Redesigning a nanobody against a bacterial DUF3795 domain-containing protein

The target is a DUF3795 domain-containing protein from bacteria: MDTGWLAACGLDCGPCEIRLAPADEVAARVVVDWFRSQGWLAEGEGMAQVLDRKMYCTGCLGSRETHWSADCWILTCCVDQRGHDNCAQCERFPCPRLVDWARQNEGYGAALARLQRLHAGSGMPPA

The starting nanobody, numbered sequentially along its chain: EVQLVESGGGLVQPGGSLRLSCTASGMDVSDFPMGWYRQAPGNQRELAATIISGGRIVYADSVKGRFTISRDKNTVYLQMNSLKPEDTAVYYCHLLDLYSPGYYTSYWGQGTQVTVSS

Every structure and binding outcome here was computed rather than measured.

1. The first variant made two replacements in the binder's CDR3 loop: L to V at position 96 and P to V at position 101. L96 had rested on target W34 and W40, and P101 on E17, I18 and W34. The predicted interaction benefited, making this the best design so far. V96 kept both tryptophans, while V101 also reached target V30 and V31 and hydrogen-bonded to E17 through its backbone. Proline lacks a backbone NH, so its removal may have helped, though neither replacement was tested alone.

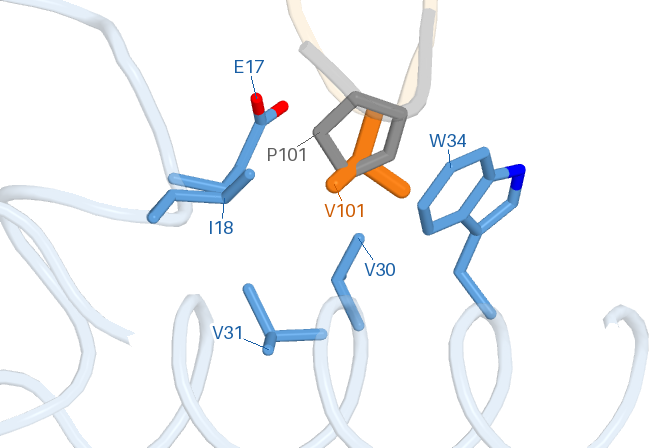
P to V at position 101 near target E17, I18, V30, V31 and W34, with the old side chain gray, the new one orange and target residues blue. The close-ups each come from a single predicted structure, whose polar contacts are dashed; the text goes by what most predictions agree on, which may be fewer bonds.

2. Next came D to K at position 31 in CDR1 and S to D at position 53 in CDR2. D31 had touched target S69, D71 and C72, while S53 lay against W68 and hydrogen-bonded to the H67 backbone. This sequence was predicted to bind more loosely and was dropped. K31 kept only C72, and D53 stayed on W68 without the hydrogen bond. Either loss could have mattered, and lysine found no salt bridge with the acidic D71.

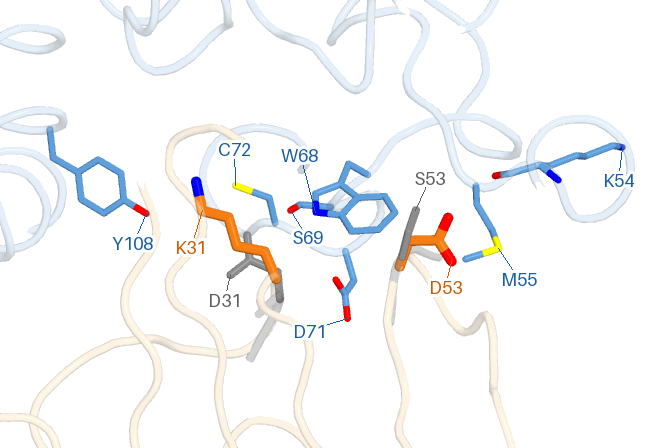
D to K at position 31 and S to D at position 53, with target W68, S69, D71 and C72.

3. This variant combined S to R at position 30 in CDR1 with D to E at position 97 in CDR3. S30 had no steady partner, whereas D97 hydrogen-bonded to target N105 and Y108. The change was computed to be about neutral for binding and was not kept. R30 only grazed target D71, and the longer E97 gave up both bonds. New hydrogen bonds elsewhere, including binder Y104 to target W34, may have compensated.

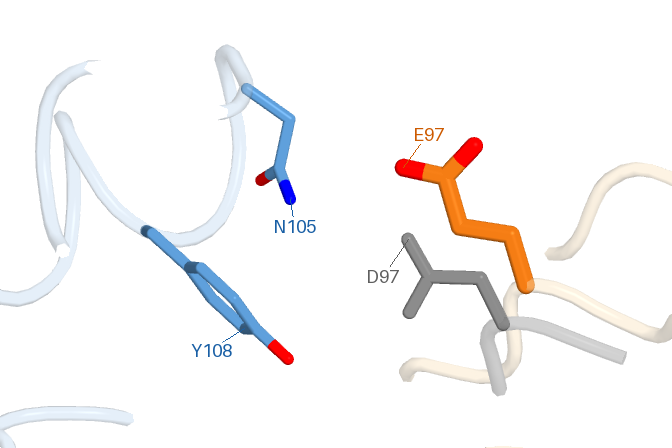
D to E at position 97, beside target N105 and Y108.

4. The replacements here were P to R at position 33 in CDR1 and G to D at position 102 in CDR3. P33 had sat against target W40 and W68, and G102 had brushed E17. The modelled verdict was a large impairment, so both were discarded. The nanobody docked differently, with R33 forming a salt bridge to target D24 and D102 lacking a steady partner. A long, charged side chain may have been unwelcome between the tryptophans, as may an acid near E17.

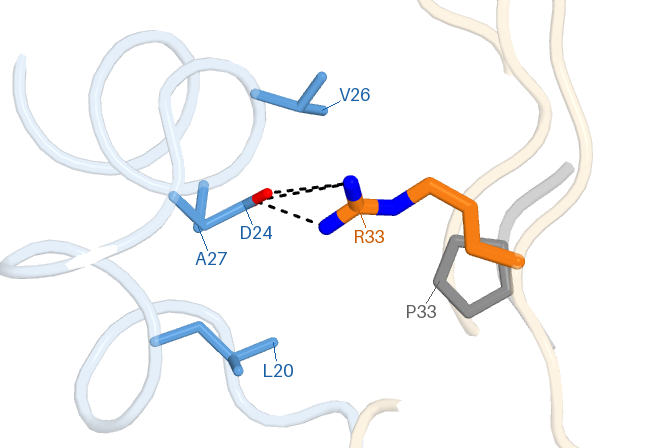
P to R at position 33 near target D24 and V26, with the old binder laid onto the new pose.

5. S to V at position 53 was paired with S to R at position 100 in CDR3. S53 had contacted target W68 and the H67 backbone, while S100 only skimmed E17. The predicted interaction was essentially unaffected, and both serines stayed. V53 lay against target M55 and W68, and R100 made a salt bridge with E17. These gains may have been offset nearby, where binder V101 lost its hydrogen bond to E17 and L98 lost target I18.

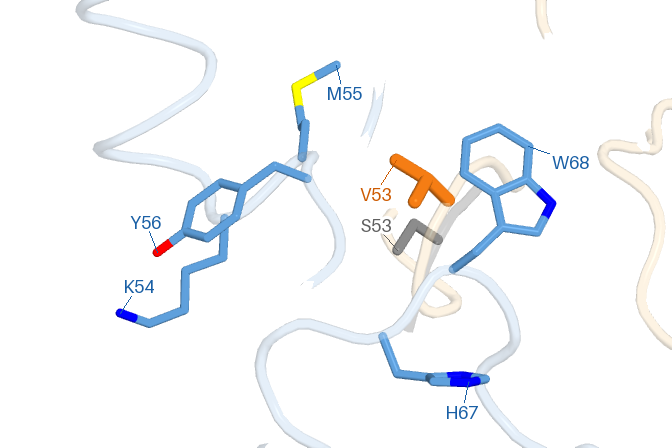
S to V at position 53, near target M55, H67 and W68.

6. The next variant tried S to D at position 30 and S to N at position 100. S30 had been free of steady contacts, and S100 had lightly touched target E17. This sequence was expected to bind with much the same tightness and was not adopted. D30 found no partner, while N100 met target C16. Having tolerated quite different side chains, both positions seemed peripheral.

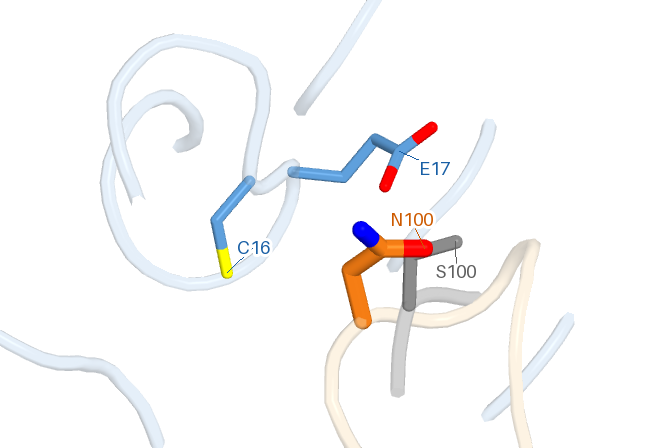
S to N at position 100, beside target C16 and E17.

7. Two CDR3 replacements followed: V to W at position 96 and Y to L at position 104. Both old residues had leaned on target W34, and V96 also on W40. The change badly hurt predicted binding and was rejected. No reliable docked structure emerged, so there were no new contacts to read. Tryptophan may have been too bulky where valine and leucine had fitted, or W34 may have needed the tyrosine ring.

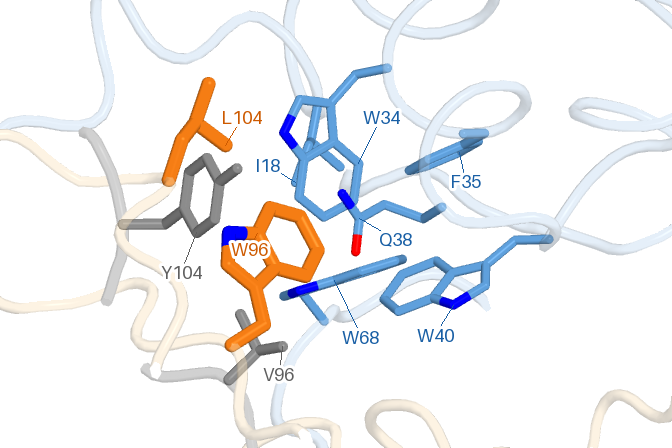
V to W at position 96 and Y to L at position 104, with target W34, Q38 and W40.

8. This variant had a single replacement, Y to I at position 99 in CDR3, where the tyrosine had lain against target L11 and Y108. The computed result was an improvement, and it became the best design so far. I99 kept both partners and added target G107, although a few contacts elsewhere slipped. A compact, branched hydrophobic side chain probably suited this patch better than a large ring.

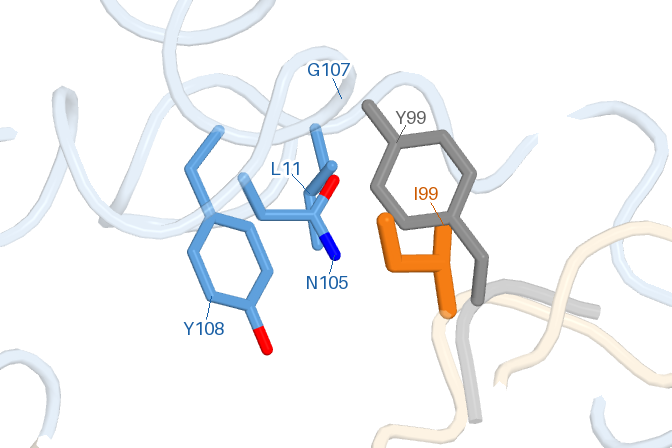
Y to I at position 99, among target L11, N105, G107 and Y108.

9. I to R at position 52 in CDR2 came with H to F at position 94, at the base of CDR3. I52 had nestled against target W40 and M55, and H94 had just reached Q38. The predicted interaction suffered severely, and neither replacement was kept. The complex could not be modelled with confidence. Forcing a charge into a hydrophobic contact was a plausible cause, but F94 could not be ruled out.

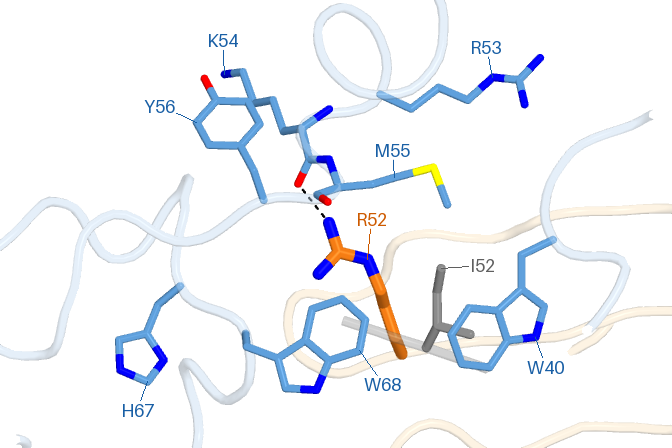
I to R at position 52, near target W40, M55 and W68.

10. Next were R to P at position 56 in CDR2 and Y to S at position 103 in CDR3. R56 had run along target R53 and K54, hydrogen-bonding to the backbones of R53 and E65. Y103 had covered target G107 and bonded to its backbone. The sequence was predicted to bind more loosely and was set aside. P56 touched only M55, and S103 nothing steadily. Both were probably too short to replace the lost contacts, and proline had no hydrogen bond donor.

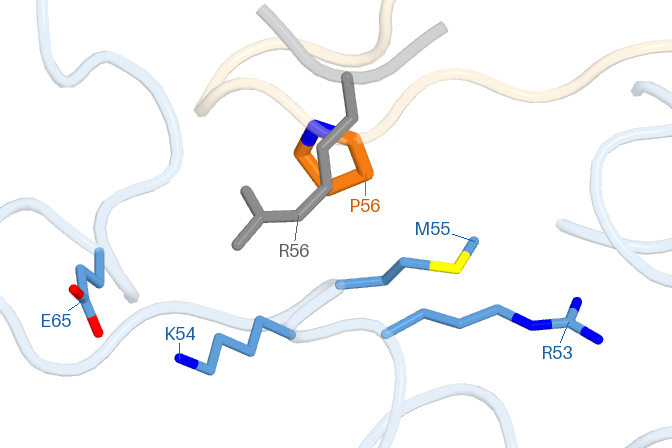
R to P at position 56, with target R53, K54, M55 and E65.

11. M to Q at position 27 in CDR1 was tested alone. The methionine had rested on target Q104. The change hurt modelled binding, so M27 stayed. Q27 kept the contact and even added a hydrogen bond to Q104, while binder V101 lost its backbone bond to target E17. The local contacts did not explain the result, though an exposed hydrogen bond, competing with water, often adds little.

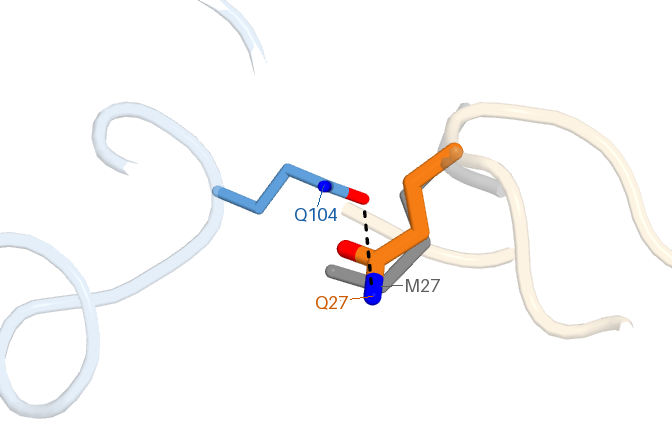
M to Q at position 27, beside target Q104.

12. This variant joined V to Y at position 101 with Y to F at position 103. V101 had contacted target E17, I18, V30 and W34, while Y103 had lain on G107 and bonded to its backbone. The prediction was a large impairment, and the pair was discarded. Y101 moved to target P15 and C16, F103 had no steady partner, and binder I99 lost target Y108. The ring may have been too large for valine's niche, and removing the hydroxyl at 103 may have further unsettled the loop.

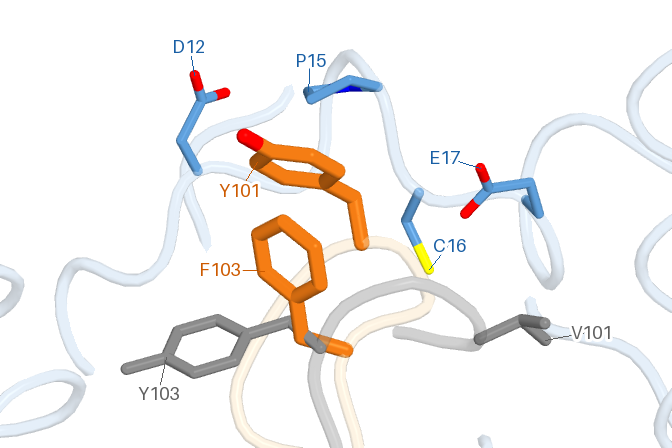
V to Y at position 101 and Y to F at position 103 near target P15, C16 and E17, with the old binder laid onto the new pose.

13. S to Y at position 53 was combined with I to V at position 99. S53 had touched target W68 and bonded to its backbone, and I99 had contacted L11, G107 and Y108. The predicted interaction suffered greatly, so the best design so far stood. Y53 lay on target M55 and W68 and bonded to the K54 and M55 backbones, while V99 kept only Y108. Binder I52 lost M55, suggesting that the tyrosine crowded its neighbor, although this pairing could not assign the blame.

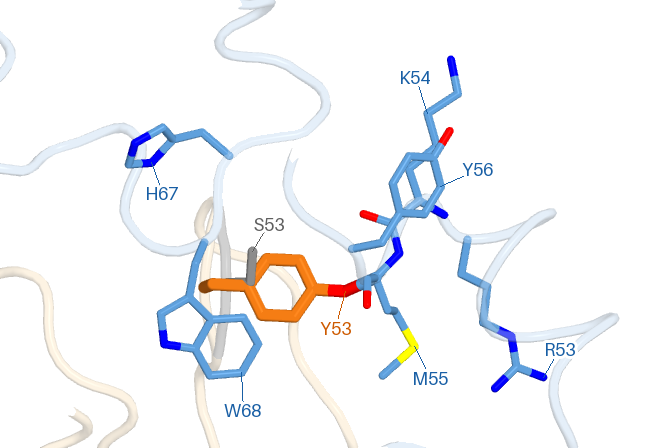
S to Y at position 53, near target K54, M55 and W68.

14. The next replacements were F to L at position 32 in CDR1 and I to L at position 52. F32 had met target Y108, and I52 had met W40 and M55. This sequence was predicted to bind more tightly and became the best design so far. L32 hardly reached Y108 and L52 kept only W40, so their own contacts did not explain the gain. The loops may have settled better, since binder D31 gained hydrogen bonds to target S69 and the D71 backbone, despite nearing D71's negative charge.

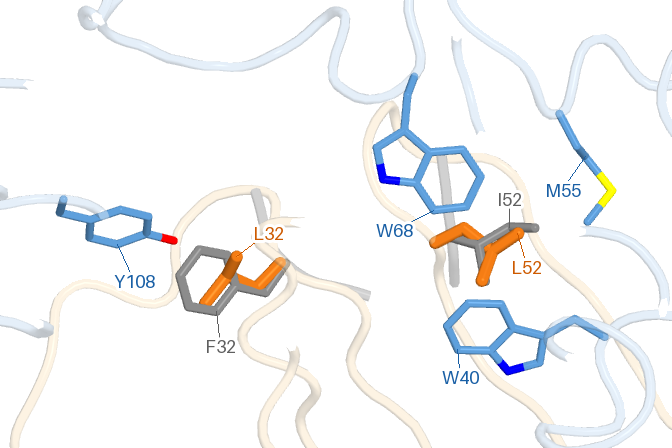
I to L at position 52 and F to L at position 32, with target W40, M55, W68 and Y108.

15. I to V at position 99 was then tried alone, where isoleucine had touched target L11, G107 and Y108. The change was about neutral for predicted binding, and I99 was retained. V99 lost L11 but held the other two, so that extra reach seemed dispensable. This also pointed toward Y53 as the main problem in variant 13, although the surrounding sequence had since changed.

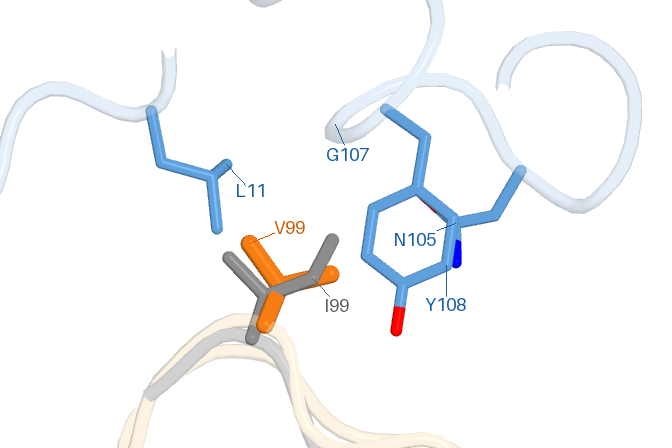
I to V at position 99, with target L11, G107 and Y108.

The best design overall was variant 14, with a confidently modelled interface and far better predicted binding than the start. It carried L32, L52, V96, I99 and V101: EVQLVESGGGLVQPGGSLRLSCTASGMDVSDLPMGWYRQAPGNQRELAATILSGGRIVYADSVKGRFTISRDKNTVYLQMNSLKPEDTAVYYCHLVDLISVGYYTSYWGQGTQVTVSS

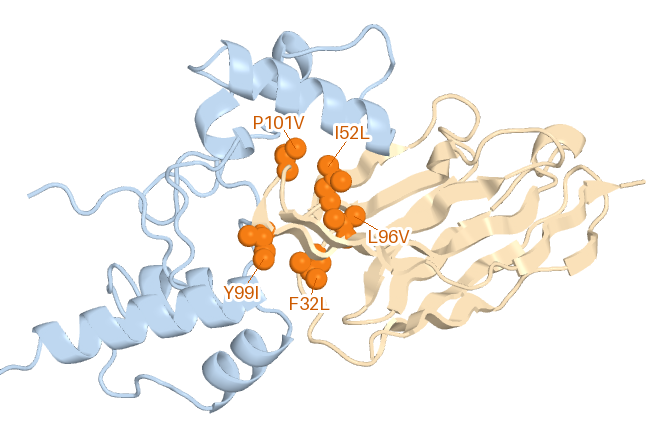
The final complex, with the target pale blue, the binder pale orange and side chains that differ from the start as orange spheres.

The predictions favored modestly sized hydrophobic side chains around the target's tryptophans. Binder P33, T50, L52, V58 and V96 covered W40, while V96, L98, V101 and Y104 gathered around W34, and S53 and L98 met W68. Position 99 did best with a branched aliphatic residue against target G107 and Y108, and position 27 preferred methionine to glutamine.

Polar contacts surrounded this core. Binder D31 bonded to target S69 and the D71 and C72 backbones, R56 to the R53 backbone, and framework Y37 to Q38 and W40. D97 bonded to N105 and Y108, though glutamate was tolerated there, and positions 30 and 100 seemed permissive. Tyrosine looked worth keeping at 103 and 104.

The predictions disfavored arginine at 33 or 52, large aromatic rings at 53, 96 or 101, lysine at 31 and proline at 56. Each was tested alongside another replacement, so these warnings remain inferences. Overall, a good fit appeared to matter more than an added salt bridge or hydrogen bond.